# A minibinder against a DUF3806 domain

The target is a DUF3806 domain-containing protein from Acidobacteriota.

Target sequence: MSDVRKRLESASFPDLGAMMEGYAQGAVETAQRDFRQTLDNSPDSVDVLDEILVMVGESPDRDLDYEVRLWGSYLGEIIRLRYAGSWEMTQYPGGTVAVPAVNVRGSRLFPLMKVYRRLTAGEEEDLRSFYNMVTERLGRPAQVN

Starting binder sequence: QELLEALEEFEKEFGFDPSEIFNMDDEELKKMLKKKFPDSSKETIFQIYLFIRFFKQIIKFNR

Predicted complex (target, then binder):
Amino acid sequence: MSDVRKRLESASFPDLGAMMEGYAQGAVETAQRDFRQTLDNSPDSVDVLDEILVMVGESPDRDLDYEVRLWGSYLGEIIRLRYAGSWEMTQYPGGTVAVPAVNVRGSRLFPLMKVYRRLTAGEEEDLRSFYNMVTERLGRPAQVN
Amino acid sequence: QELLEALEEFEKEFGFDPSEIFNMDDEELKKMLKKKFPDSSKETIFQIYLFIRFFKQIIKFNR
Repeated sequence: MSDVRKRLESASFPDLGAMMEGYAQGAVETAQRDFRQTLDNSPDSVDVLDEILVMVGESPDRDLDYEVRLWGSYLGEIIRLRYAGSWEMTQYPGGTVAVPAVNVRGSRLFPLMKVYRRLTAGEEEDLRSFYNMVTERLGRPAQVN
Repeated sequence: QELLEALEEFEKEFGFDPSEIFNMDDEELKKMLKKKFPDSSKETIFQIYLFIRFFKQIIKFNR
């Protein structure tokens, strides 16, 4: 178990947003240390993340629950920051319980479940197509200049 | 508050004891969920585990 994972899983957080920010920062640290990749919160980093997920999905030792929390929080954070959204717990469509979602202008996005599908179903669930669909539905970012 | 309401509904529906779950490590929790929900899909079990993980790291229980 990595030092990043030990720190994240032993932590307590005041709310969901703080937890997601913590895990997203852990993703940035893990990408740099373990994959020699930079996750810089840019739209282009979605492709970097997708490459990382290919490697994670091929690892026999992966802990799917942890990987989804780690990489899904990063994917959600870049969308939240770009569109001034917020984290909330809400029921995934067709699901049984509430899971983390990013609420952006009334739309609910499920980046953790998107990463789950990327890792379990493969190439058809690529992150670029998801991110492009999000930007098409939401239009301009929160800062329009 | 939405989190607390969701936990209460989950406890009612599935009969979980929060103090028991709080004291389980991840491997015990995953095994318990597979045993309690043998007819549920892998994705459903995953969503339940994810939900419980968020409660464990956000909500502190007094015993």

All structures and binding outcomes described here were predicted by computation, not measured.

## The middle of the binder's fourth helix

Round 1 tested Arg53Lys. The binder's Arg53 lay against target Met19 and Arg69, close to the latter's positive charge. Predicted affinity matched that of the starting design, which remained the incumbent. Lysine lost the Met19 contact but still touched Arg69, so any charge repulsion presumably persisted.

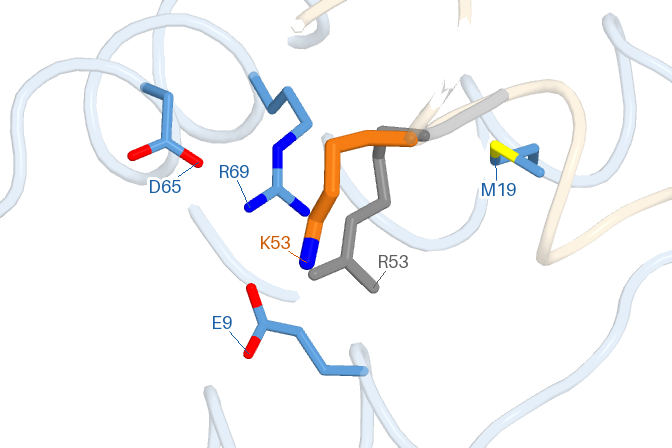
Arg53Lys near target Met19 and Arg69, with the old side chain gray, the new one orange and target residues blue. The close-ups each come from a single predicted structure, whose polar contacts are dashed; the text follows the consensus of the predictions, so the two can differ.

Round 2 tested Phe54Val. The phenylalanine contacted a hydrophobic patch of target Leu16, Met19, Met20, Pro100 and Leu112. With this change, the binder was predicted to grip the target far better, and it became the incumbent. Valine touched only target Met19, Met89 and Pro100. The ring may have been too bulky for the helix to settle: more contacts need not mean a better fit.

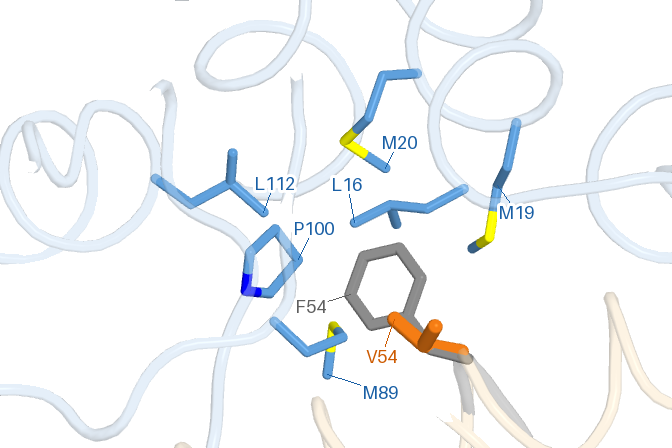
Phe54Val among target Leu16, Met19, Met20, Met89, Pro100 and Leu112.

Round 3 combined Phe46Arg + Gln47Arg + Arg53Leu. Phe46 rested on target Asp65, Val68, Met113 and Tyr116, and Gln47 on target Val99 and Met113. Arg53 touched target Arg69 and now formed a salt bridge with target Glu9. The combination seemed to hurt predicted binding severely and was dropped. No reliable binding arrangement emerged. Two new charges on a largely nonpolar surface were a plausible cause, though the loss of Arg53 may have contributed.

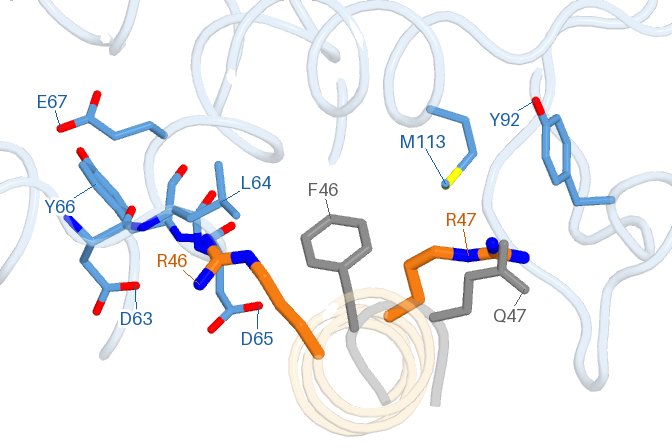
Gln47Arg + Phe46Arg, overlaid on the earlier design's pose, near target Leu64, Asp65, Tyr92 and Met113.

Round 4 paired Arg53Asn + Gln57Tyr. Arg53 contacted target Glu9 and Arg69, while Gln57 hydrogen-bonded to target Tyr23 and the backbones of target Leu8, Ala11 and Phe13. Once these changes were made, the modelled interaction was badly undermined, and the incumbent stayed. Asn53 lost the salt bridge and only grazed Arg69. Tyr57 gained a hydrogen bond to Arg69 but lost those to Leu8 and Ala11, probably because a ring cannot reproduce an amide's bonding geometry. Either change could have been responsible.

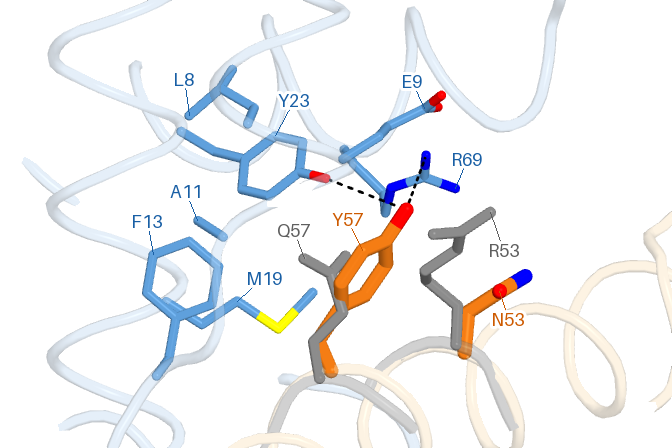
Gln57Tyr + Arg53Asn beside target Leu8, Glu9, Ala11, Tyr23 and Arg69.

## The fourth helix and its C-terminal end

Round 5 introduced Tyr49Phe + Phe51His + Asn62His. Tyr49 leaned on target Asp65 and Phe51 on target Val97, while Asn62 had no lasting partner. According to the prediction, this variant bound better than the incumbent, and all three changes were kept. Phe49 and His51 retained the old contacts, and the histidines added hydrogen bonds to the target backbone, His51 at Ala98 and His62 at Pro14. Satisfying exposed backbone groups could explain the gain, although no change was tested alone.

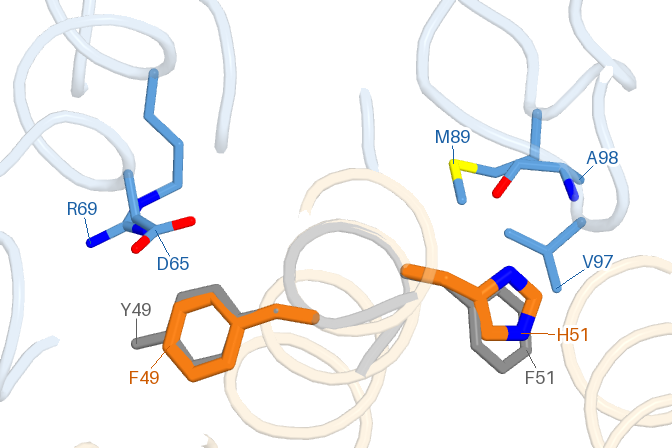
Phe51His + Tyr49Phe near target Asp65, Met89, Val97 and Ala98.

Round 6 tested Lys12Asn + Phe61His. The binder's Lys12 made no consistent contact, and Phe61 covered target Ser12, Phe13 and Pro14. Computed affinity was about level with the incumbent, which stood. Asn12 also found no partner, and His61 covered the same three residues, suggesting that either ring could serve against this loop.

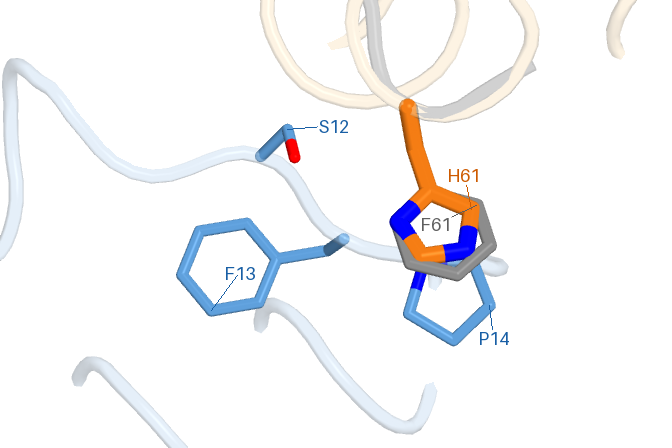
Phe61His against target Ser12, Phe13 and Pro14.

Round 7 combined Asp26Val + Ile48Leu + Ile58Pro. Asp26, in the binder's third helix, sat near the like charge of target Glu9. Ile48 touched target Val97, and Ile58 target Asp15 and Leu16. The resulting binder was expected to grip far worse and was discarded. Val26 had no stable contact, Leu48 kept Val97, and Pro58 shifted to target Met19. Gln57 also lost its backbone hydrogen bond with target Phe13. Proline, which lacks a backbone NH, may have distorted the helix.

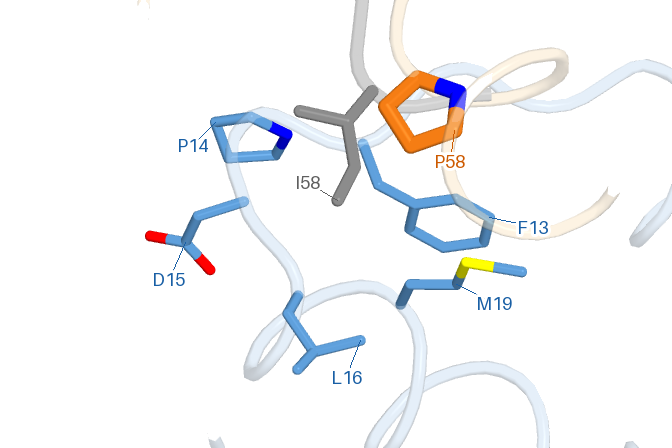
Ile58Pro near target Phe13, Asp15, Leu16 and Met19.

Round 8 tested Leu50Met + Val54Ile + Phe61Tyr. Leu50 sat among target Arg69, Val99, Pro100 and Leu112, Val54 on target Met19, Met89 and Pro100, and Phe61 on the target's Ser12–Pro14 loop. Together the changes seemed not to matter for predicted binding and were not kept. The new residues retained all these partners except Arg69, probably because each resembled its predecessor in size and character.

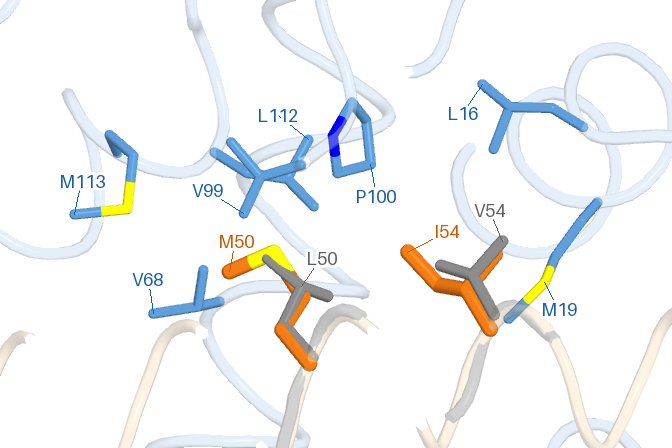
Leu50Met + Val54Ile among target Met19, Val99, Pro100 and Leu112.

## The face toward target Val97 and Met113

Round 9 paired Phe10Tyr + Gln47Pro. Phe10, in the binder's first helix, touched target Val97, and Gln47 reached target Tyr92, Val99 and Met113. With both changes made, the computed interaction was greatly weakened, so the incumbent stayed. Tyr10 kept its contact, but Pro47 only brushed target Val97 and Val99. Lost reach and a disturbed helix made proline the likelier cause.

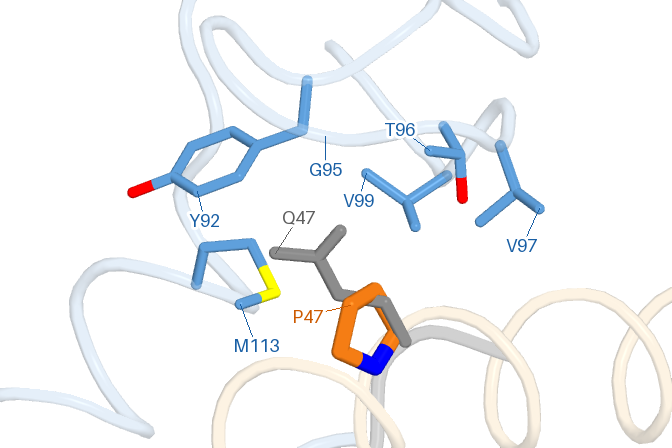
Gln47Pro near target Tyr92, Val97, Val99 and Met113.

Round 10 tested Glu43Arg + Ile48Met. Glu43 lay on target Met113 and Tyr116 and formed a salt bridge with target Arg117, while Ile48 touched target Val97. The prediction had this variant binding better than the incumbent, which it replaced. Arg43 gave up the salt bridge but added target Tyr92, and Met48 stayed on Val97. The binder's Glu13 also gained a hydrogen bond to the backbone of target Ala98. Arginine's long, flat-tipped side chain may have suited the tyrosines, but the two changes shared the credit.

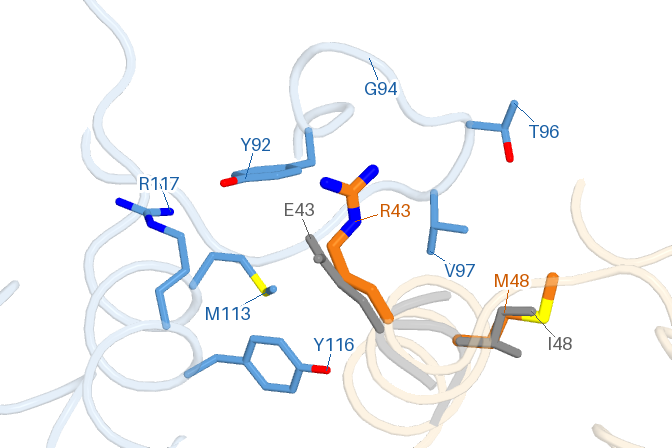
Glu43Arg + Ile48Met near target Tyr92, Val97, Met113, Tyr116 and Arg117.

## The face toward target Leu16 and Arg69

Round 11 tested Ile58Val alone. The isoleucine rested on target Asp15 and Leu16. Predicted affinity decreased relative to the incumbent, and isoleucine stayed. Valine kept Asp15 but exchanged Leu16 for target Met19, and the binder's Glu13 and Lys60 lost hydrogen bonds to the target backbone. Being one carbon shorter may have cost it the reach to Leu16.

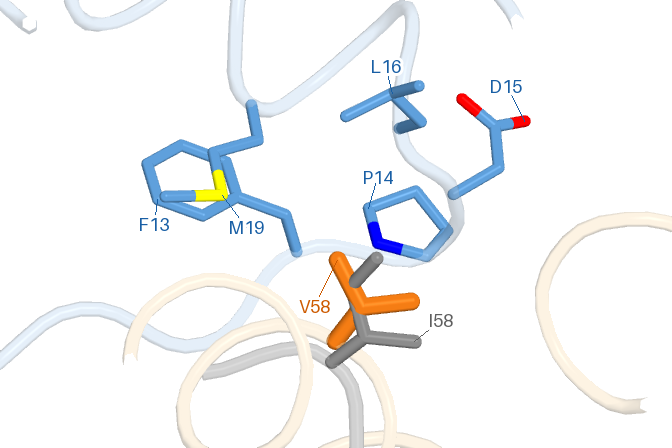
Ile58Val beside target Asp15, Leu16 and Met19.

Round 12 combined Ile52Thr + Ile58Val + Phe61His. Ile52 had no regular target contact, Ile58 met target Asp15 and Leu16, and Phe61 covered the target's Ser12–Pro14 loop. This binder was modelled as gripping far worse and was rejected. It could not be placed on the target with confidence. Val58 had already been unfavorable, whereas His61 had been tolerated. Thr52 may additionally have weakened the binder's own core, though the contacts could not show this.

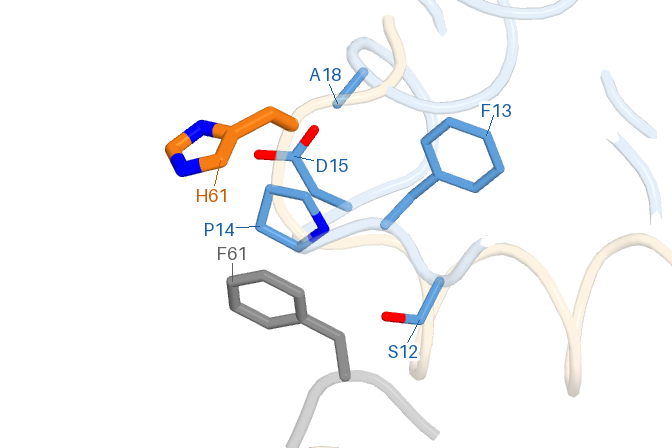
Phe61His, overlaid on the earlier design's pose, near target Ser12, Phe13 and Pro14.

Round 13 tested Leu50Glu. The leucine was surrounded by target Arg69, Val99, Pro100 and Leu112. The change seemed to do great harm to predicted binding and was dropped. No dependable model of the complex resulted. Burying a carboxylate among nonpolar side chains probably cost more than nearby Arg69 could repay.

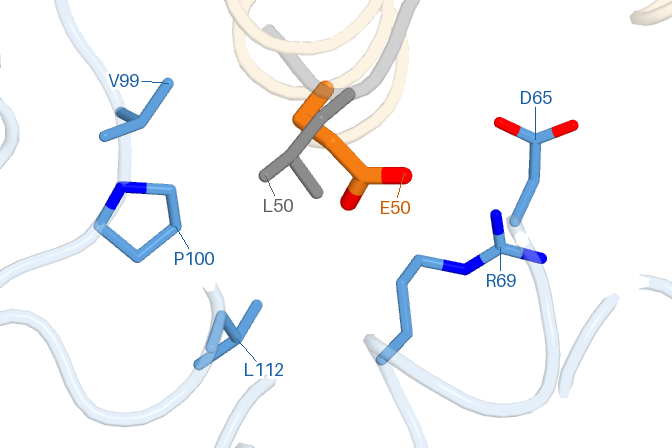
Leu50Glu, overlaid on the earlier design's pose, among target Arg69, Val99, Pro100 and Leu112.

Round 14 returned to Arg53Lys, with Arg53 now touching only target Arg69. Once lysine was in place, the modelled interaction was preserved, and the incumbent stood. Lysine kept the same contact and charge, which again suggested that the two basic residues were interchangeable here.

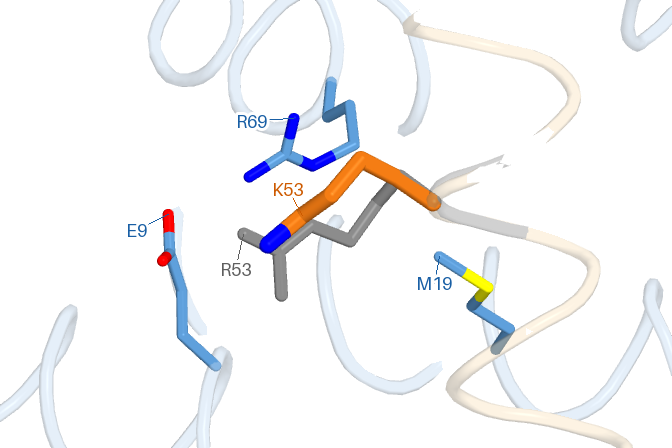
Arg53Lys near target Glu9, Met19 and Arg69.

## The N-terminal turns of the fourth helix

Round 15 tested Gln47Asn. The glutamine spanned target Tyr92, Val97, Val99 and Met113. According to the prediction, the variant bound worse than the incumbent, and it was set aside. Asparagine reached only Val99 and Met113, so the same amide on a shorter chain apparently covered too little of the patch.

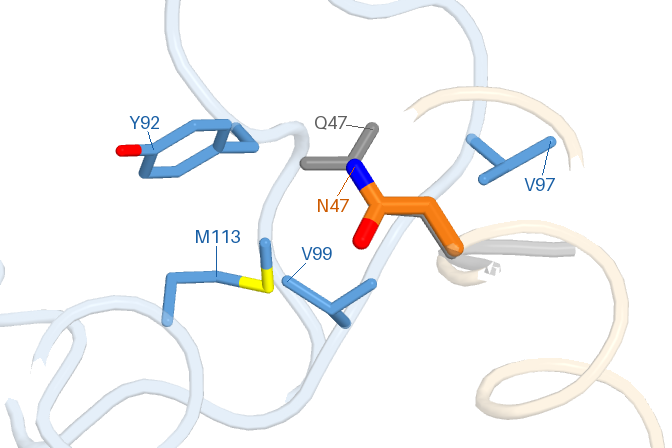
Gln47Asn facing target Tyr92, Val97, Val99 and Met113.

Round 16 combined Glu13Asp + Gln47Met + Lys60Ala. Gln47 had the same four partners. Glu13 hydrogen-bonded to the backbone of target Ala98, and Lys60 to that of target Ser10 while touching target Ser12. Expected affinity roughly matched the incumbent's, and the changes were not adopted. Met47 kept all four contacts, suggesting that length mattered more than the amide. Asp13 and Ala60 lost their hydrogen bonds, which were either dispensable or offset by the methionine.

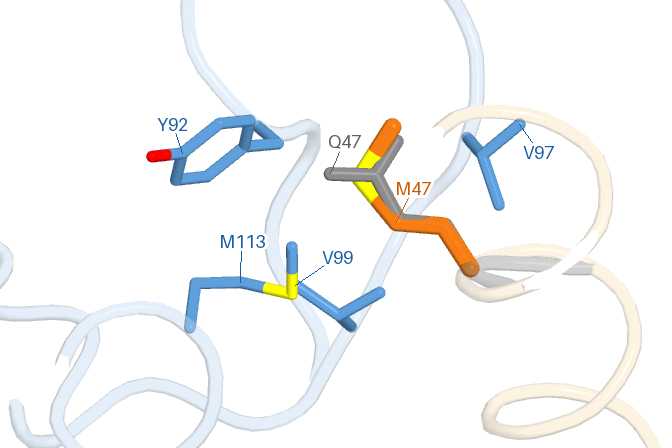
Gln47Met against target Tyr92, Val97, Val99 and Met113.

Round 17 tested Arg43Glu + Phe46Tyr + Phe49Met. Arg43 touched target Tyr92, Met113 and Tyr116. Phe46 lay among target Leu64, Asp65, Val68, Met113 and Tyr116, and Phe49 on target Asp65. With these changes, the binder's predicted grip was worse, and the incumbent stayed. Glu43 lost Tyr92, Tyr46 lost Leu64, and Met49 hardly reached Asp65. Any of these losses could have contributed.

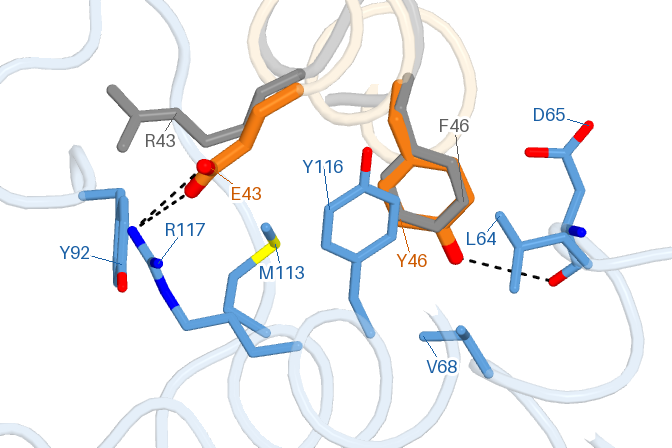
Phe46Tyr + Arg43Glu near target Leu64, Asp65, Tyr92, Met113 and Tyr116.

## What the target asks of a binder

The best design came from round 10 and carried Glu43Arg + Ile48Met + Tyr49Phe + Phe51His + Phe54Val + Asn62His. It was predicted to bind far better than the start, with a confidently modelled interface.

Final binder sequence: QELLEALEEFEKEFGFDPSEIFNMDDEELKKMLKKKFPDSSKRTIFQMFLHIRVFKQIIKFHR

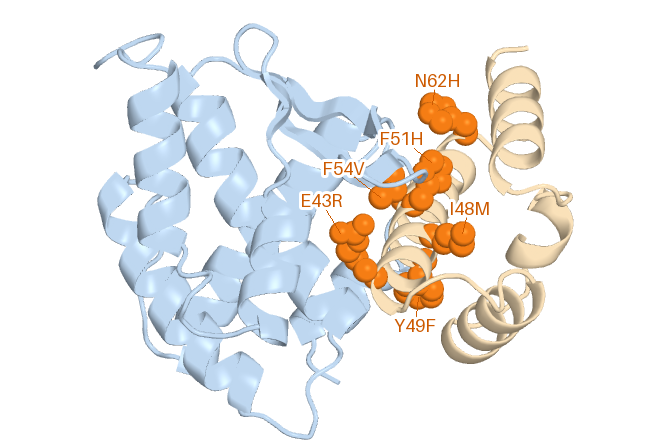
The final complex, with the target pale blue, the binder pale orange and side chains that differ from the start as orange spheres.

The binder's fourth helix carried the interface. In single changes, the predictions favored valine over phenylalanine at 54, leucine over glutamate at 50, isoleucine over valine at 58 and glutamine over asparagine at 47, with arginine and lysine equal at 53. Methionine at 47 or 50, isoleucine at 54 and other rings at 61 appeared tolerable.

On evidence from combined changes, the predictions also favored Arg43, Phe46, Met48 and Phe49 for packing, and Gln57, His51 and His62 for hydrogen bonds to the target backbone. They argued against bulk at 54, shortened side chains at 47 and 58, charge at 50 and probably at 46 and 47, and proline within this helix.